Researcher: Which surface does the binder cover? The target is an HTH LytTR-type domain-containing protein from Eubacteriales, and the design is a 93-residue minibinder.

Target sequence: MEVEINLEPGRSEPKVIILTGEITPAVADLARRLTSGELRFLPGWQDGEVFLLDPKQIRRIWAEEQIVLARTENATFSLKLRLYELEDRLAGSSFLRVSHGEIVNFDHVKSLDFSMAGALSLRLDSGDAVFVSRRYMAKIKSYLGI

Starting binder: SRYPELTVEALRKFLRTFEEVSDVRAFPDHVVFIVFDRKTKDVSNVTLYRLGPKLLLAEIKSSGDAEEAYLVLQDVAEYFDAIVLDSNGEEIN

Predicted complex (target, then binder):
């Protein structure tokens, strides 16, 4: 694989161009690795202050009365982005939409509960239980390989 | 059951949790709201009548594709464990 670095004065951020004959899994993985560090922090508001939230610490993101909230282990913050924007920004991560109003970080899911017929509930490492809507079930099963 | 009681006020509150839903207005026996489809740019005007404790009737007037409005109504049916009928009397599920 050849690598070329061109200096472009005035550019505030580097740009990577991948020249490839076809989009293979290896090329897609490279592109994902190059962009994964760009979204390390999400701004979250609490009591008039802004906090830089590490996505790895977020358990769930949900909509409540026109406000988008994010829960960490110990605190809840508001976000300025809508759920559909967050879904796009977090694409390819462990965050998945589980209902019209909720995104869950599957790195913090401890168990899946199928004991109720036709229903799926997620138990988070916080002890929270989250209901999965039927129209999101197929994508979640695909992600988990089940 | 663990499902919320199906009332007009409960419908109004639940519909306001949808990003694609706006202009939710409650009346004694129905709610009216607008559903916007971000992909198609279509707008659907929905009137949702409460006919009973587990029964709703939806009238949909759309500028084109009403798919997003149908998805909202499917979520309503699921959330309240209720039957939602369209104007033809067919179940939305």
């Amino acid at each position: 694989m050849e690598v070329e670095i061109n200096l472009e004065p005035g550019r505030s951020e580097p740009k990577v161009i991948i020249l490839t004959g076809e989009i293979t899994p290896a090329v897609a993985d490279l592109a994902r690795r190059l962009t994964s560090g760009e979204l390390r922090f999400l701004p979250g508001w609490q009591d008039g202050e802004v906090f830089l939230l590490d996505p790895k610490q977020i358990r769930r993101i949900w909509a409540e009365e026109q406000i988008v909230l994010a829960r960490t282990e110990n605190a809840t913050f508001s976000l300025k982005l809508r759920l559909y924007e967050l879904e796009d920004r977090l694409a390819g991560s462990s965050f998945l939409r589980v209902s019209h109003g909720e995104i869950v970080n599957f790195d913090h899911v401890k168990s899946l509960d199928f004991s109720m017929a036709g229903a799926l509930s997620l138990r988070l490492d916080s002890g929270d239980a989250v209901f999965v809507s039927r129209r999101y079930m197929a994508k979640i099963k695909s992600y988990l390989g089940i | 059951s663990r499902y919320p009681e199906l009332t007009v006020e409960a419908l109004r509150k639940f519909l306001r949790t949808f990003e694609e839903v706006s202009d939710v207005r409650a009346f004694p026996d129905h709610v009216v709201f607008i559903v916007f489809d971000r992909k198609t740019k279509d707008v659907s005007n929905v009137t949702l009548y409460r006919l009973g404790p587990k029964l709703l009737l939806a009238e949909i007037k759309s500028s084109g594709d009403a798919e997003e409005a149908y998805l909202v109504l499917q979520d309503v049916a699921e959330y309240f464990d209720a039957i939602v009928l369209d104007s033809n009397g067919e179940e939305i599920n």

Modeller: It covers a patch rich in arginine. On the target, R82 and R97 lie near the helical residues L83 and Y84, while F131 and S133 lead into a helix carrying R134 and R135. Loops contribute E65 and H100. The structures and binding effects discussed here all come from computer models of the interface, not from measurement.

Researcher: Call the best design so far the parent, with each candidate made from it and compared against it. What does the substitution L71Y do? Binder L71, in helix 2, rests against target R135.

Modeller: It gives a predicted loss. The tyrosine still lies against R135, so the contacts don't explain the result, though a bulky ring may fit less comfortably than leucine.

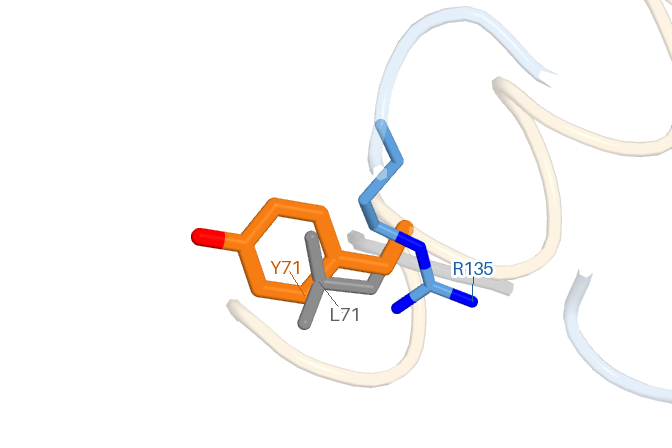
L71Y beside target R135, with the old side chain gray, the new one orange and the target's residues blue. These views use one predicted model apiece and draw its polar contacts as dashes; the description keeps to bonds found in a majority of the models.

Researcher: Binder R38 sits in a loop and leans on target Y84. What about R38A?

Modeller: The modelled interface deteriorates sharply, and the binder no longer has a reliable placement. Arginine can lay its long chain and flat, charged tip against an aromatic ring, and alanine probably cannot reach far enough to replace that support.

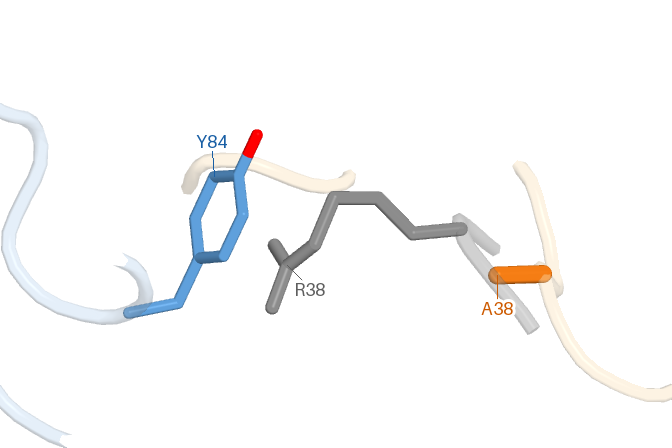
R38A with target Y84.

Researcher: Take F14I with R16E, both in helix 1. F14 contacts target H100, and R16 forms a salt bridge with target E65.

Modeller: The pair is predicted to be severely damaging, leaving the docking uncertain. Glutamate at 16 would face another negative charge, which is a plausible cause, but its effect can't be separated from that of the isoleucine.

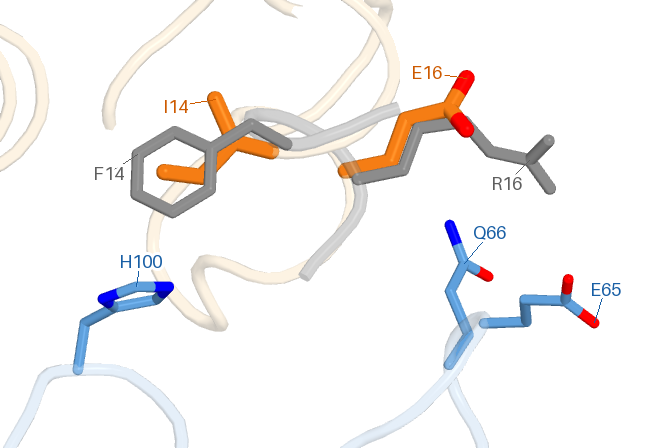
R16E and F14I with target E65, Q66 and H100.

Researcher: And E19D? This binder loop glutamate pairs with target R82 and R97, packs against R82 and L83, and hydrogen-bonds to the backbone of L83 and Y84.

Modeller: That is a predicted gain, and the candidate becomes the parent. Aspartate keeps the salt bridges and backbone hydrogen bonds, and now nestles against L83 and Y84. Binder T17 also comes into contact with target A63. The shorter side chain may deliver the same charge while letting the loop sit closer.

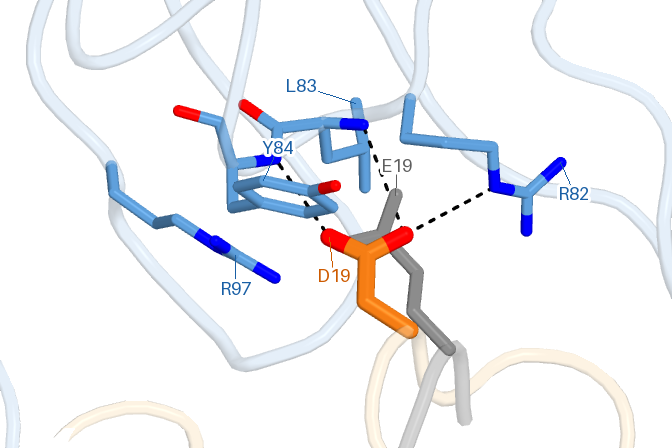
E19D among target R82, L83, Y84 and R97.

Researcher: What about Y79E with N93S? Neither binder residue, one in helix 2 and one at the chain's end, has a lasting contact with the target.

Modeller: The pair is predicted to be tolerated, with no real change, so the parent stays. The new side chains also remain clear of the target, which probably explains it.

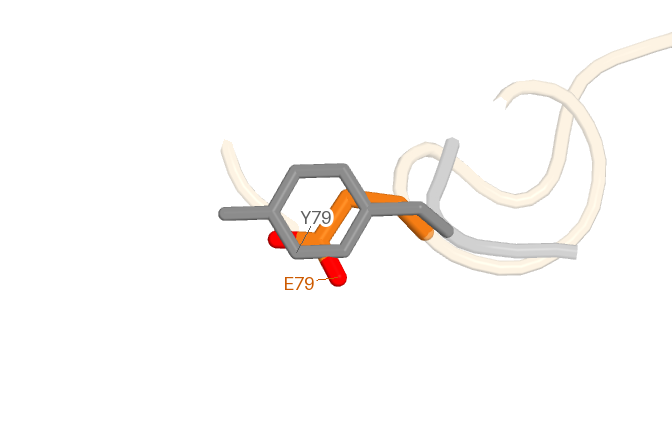
Y79E, with no target residue near enough to draw.

Researcher: Binder K13, in helix 1, only grazes target E65. How does K13R fare?

Modeller: The modelled interface is essentially unchanged, and the substitution isn't kept. Arginine preserves the positive charge and makes the same marginal contact.

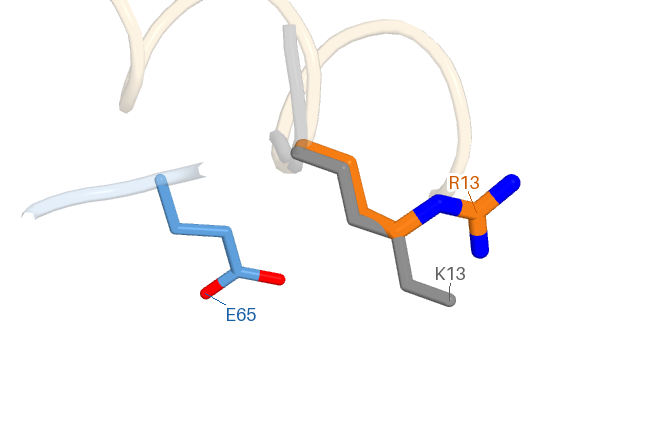
K13R near target E65.

Researcher: Consider D19A with R38Y. D19 engages target R82, R97, L83 and Y84, and R38 also rests on Y84.

Modeller: The result is a large predicted loss, with no dependable bound arrangement. Alanine has no carboxylate for the arginines or the backbone, and tyrosine may be a poor stand-in at 38. Either could be responsible.

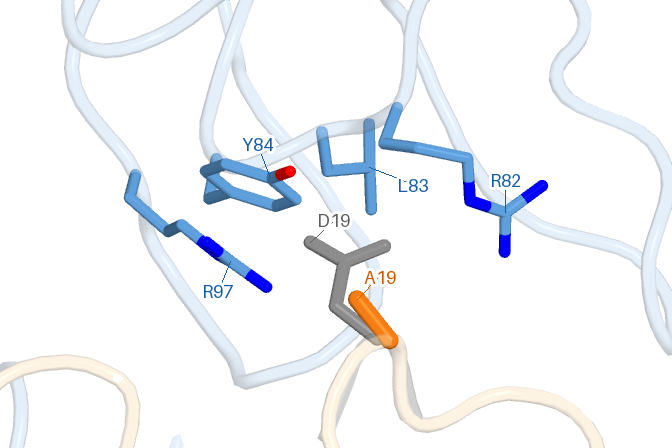
D19A, laid onto the earlier design's pose, with target R82, L83, Y84 and R97.

Researcher: And Y79E alone, where the tyrosine makes no steady contact?

Modeller: It is predicted to be neutral, and the parent stands. The glutamate finds no partner on the target. Binder D19 loses its packing against target L83, apparently at little cost.

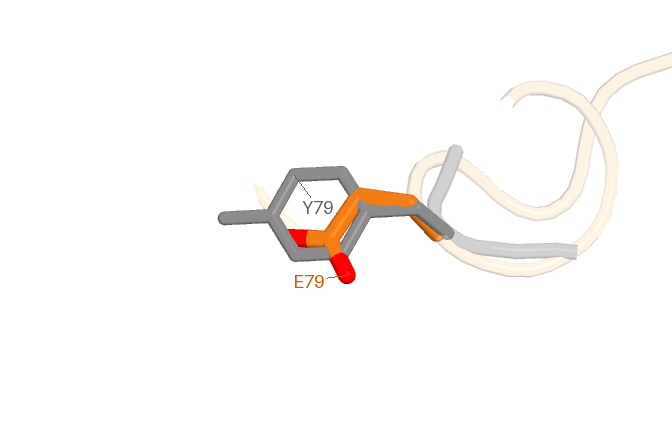
Y79E, with no target residue within drawing range.

Researcher: How about R2Q with K13N? Binder R2, in the N-terminal loop, lies against target M116 and F131, while K13 brushes E65.

Modeller: The modelled interface deteriorates. Neither amide holds a contact with the target, and binder R16 loses its salt bridge to E65. Lost packing at position 2 or weaker attraction around E65 could account for it.

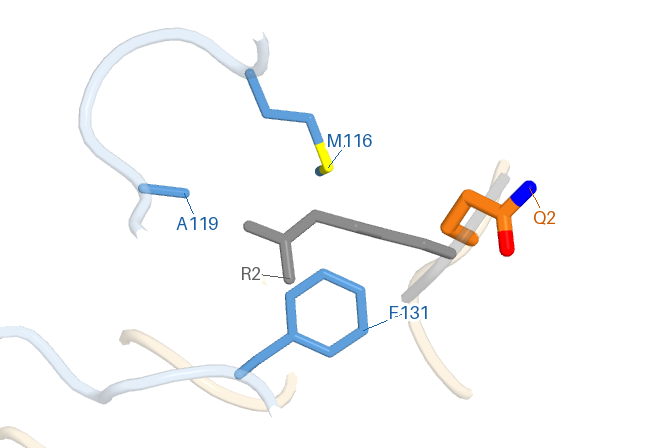
R2Q with target M116, A119 and F131.

Researcher: What of R16S with E78A? In the parent, R16 pairs with target E65 and packs against it and Q66. E78, in helix 2, rests on target S133 and R134, binding both the backbone and the charged tip of R134.

Modeller: Together they are predicted to be very damaging, and the binder's position becomes uncertain. Both new side chains are short and uncharged, so the likely cause is lost charge pairing, in unknown shares between the two sites.

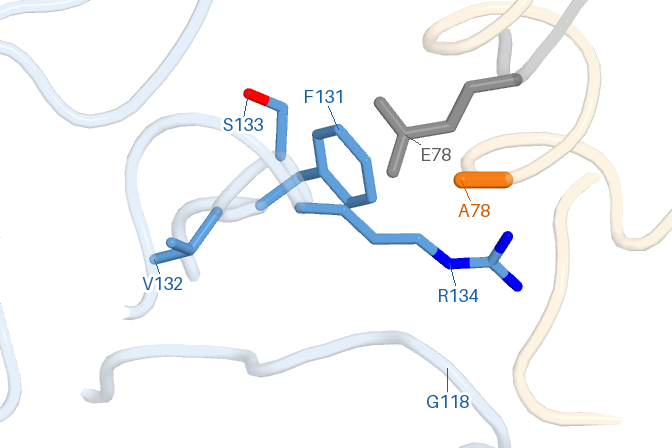
E78A with target F131, V132, S133 and R134.

Researcher: Take R2Y with D19Q. R2 packs against target M116 and F131, and D19 sits between R82, R97 and the L83–Y84 backbone.

Modeller: A large predicted loss follows, without a trustworthy pose. Glutamine can hydrogen-bond but cannot form salt bridges, which fits a need for an acid at 19. The tyrosine may contribute too.

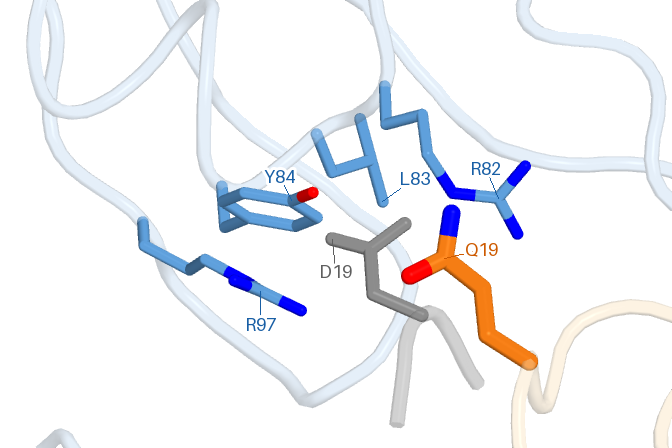
D19Q among target R82, L83, Y84 and R97.

Researcher: What happens with R2M, E20R and D75N? Besides R2's contacts with M116 and F131, binder loop residue E20 skims target R135, and D75 in helix 2 packs against R135 and forms a salt bridge with it.

Modeller: The modelled interface deteriorates badly, and no clear docking emerges. Neutralizing one acid near R135 and turning another positive could make that region repulsive, although none of these substitutions is isolated.

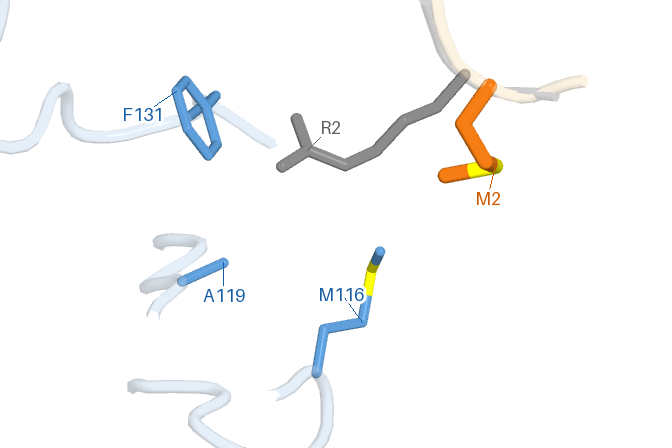
R2M, laid onto the earlier design's pose, with target M116, A119 and F131.

Researcher: And K13R, L57K and Y79E together? K13 just reaches target E65, while L57, in binder strand 4, and Y79 have no steady contact.

Modeller: The combination is predicted to be advantageous, and all three pass into the new parent. The contacts offer no explanation: R13 still only grazes E65, and the others stay off the target. K13R and Y79E are each neutral alone, which hints at L57K or a joint effect, but L57K never appears by itself.

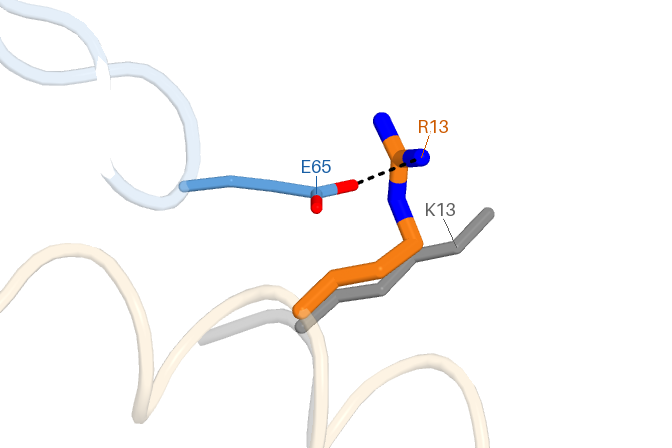
K13R beside target E65.

Researcher: Consider F14Y, R16Q and E78L. The old residues contact target H100, then E65 and Q66, then S133 and R134, respectively.

Modeller: This candidate shows a large predicted loss and has no settled placement. It removes the charges that pair with E65 and R134, a likely cause, and it says little about tyrosine at 14.

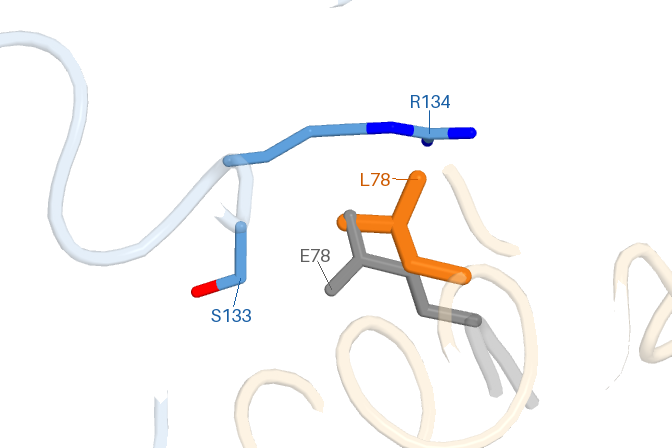
E78L with target S133 and R134.

Researcher: What about E78L by itself, replacing the glutamate that holds target R134 and rests on S133?

Modeller: Even alone it is predicted to be severely damaging, again with no reliable pose. Leucine offers similar bulk but can neither pair with arginine nor accept a backbone hydrogen bond. The carboxylate therefore seems to be what matters, consistent with the earlier candidates that remove it.

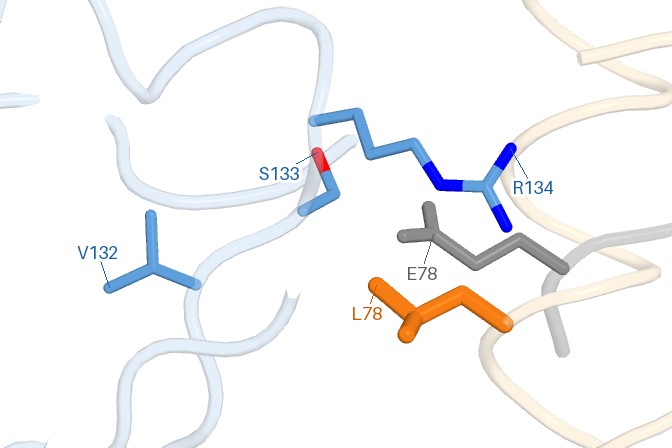
E78L with target V132, S133 and R134.

Researcher: How does F14G with N93S fare? F14 lies against target H100, and N93 is away from the interface.

Modeller: The modelled interface improves, and both substitutions join the parent. Glycine scarcely touches H100, so the ring appears dispensable. Removing it might let helix 1 settle better, although glycine usually destabilizes helices. N93S belongs to a neutral pair earlier, which points toward F14G without proving it.

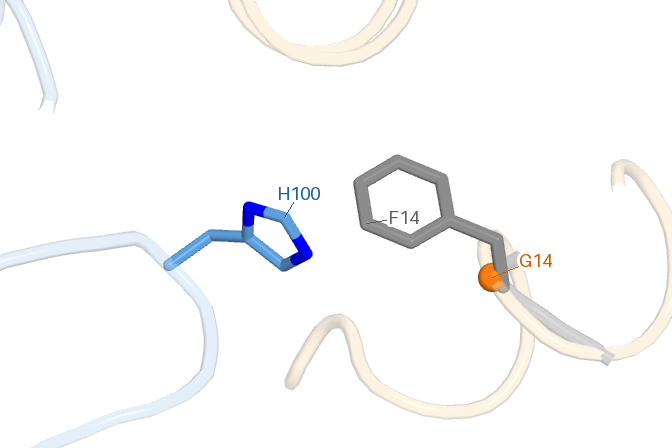
F14G beside target H100.

Researcher: And A10G? This helix 1 alanine has no lasting target contact.

Modeller: It is predicted to be tolerated but brings no benefit, so the alanine stays. Glycine makes no contact either.

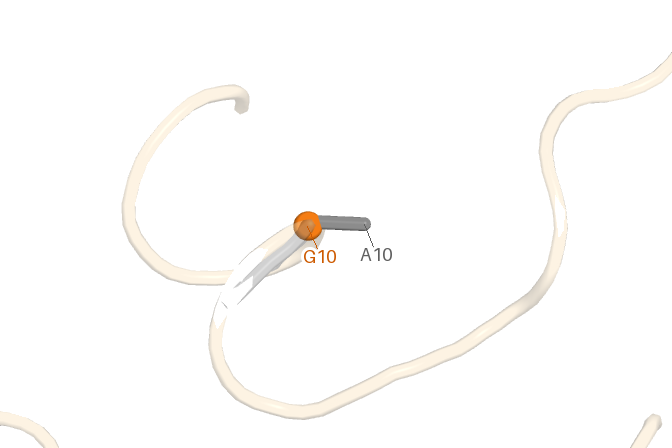
A10G, with no target residue close enough to show.

Researcher: What about R50Y in strand 3 with E68Q in helix 2? Neither old residue steadily touches the target.

Modeller: The prediction hardly moves, and the parent is retained. Y50 stays clear, and Q68 makes only a glancing contact with target R135, probably too slight to matter.

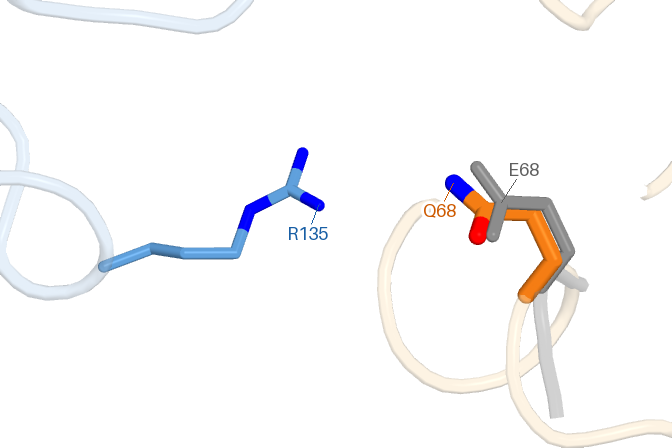
E68Q near target R135.

Researcher: Which design comes out best overall?

Modeller: The one carrying K13R, F14G, E19D, L57K, Y79E and N93S. It shows a large predicted gain over the start, and its interface is modelled with confidence.

Final binder: SRYPELTVEALRRGLRTFDEVSDVRAFPDHVVFIVFDRKTKDVSNVTLYRLGPKLLKAEIKSSGDAEEAYLVLQDVAEEFDAIVLDSNGEEIS

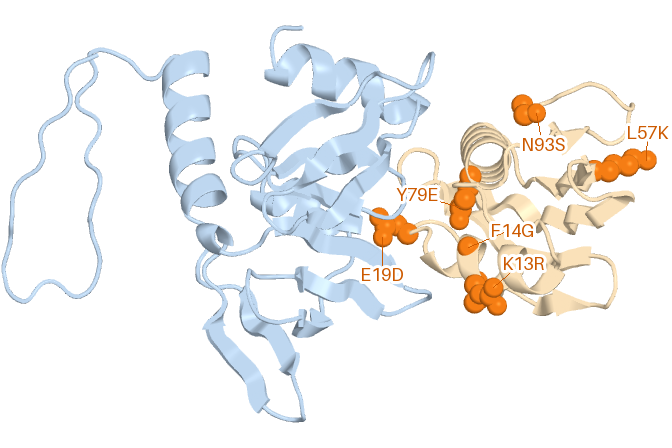
The whole final complex, with the target pale blue, the binder pale orange and the side chains that differ from the start as orange spheres.

Researcher: So what does this target want from a binder?

Modeller: The predictions favor acids placed where they meet both an arginine and the target backbone. That means aspartate, in preference to glutamate, at binder position 19 for target R82, R97, L83 and Y84, and glutamate at 78 for target R134. They also favor arginine over alanine at 38, against target Y84, and leucine over tyrosine at 71, against target R135.

Other contacts in the final model are less directly tested. Binder D75 pairs with target R135, binder R12 and R16 pair with target E65, binder T17 and F18 meet target H100, and binder R2 rests on target F131. Position 14 needs no large side chain.

The predictions argue against neutralizing the interface acids, trimming R38 or removing positive charge opposite E65, with the firmest evidence at 78 and 38, where single substitutions give large predicted losses.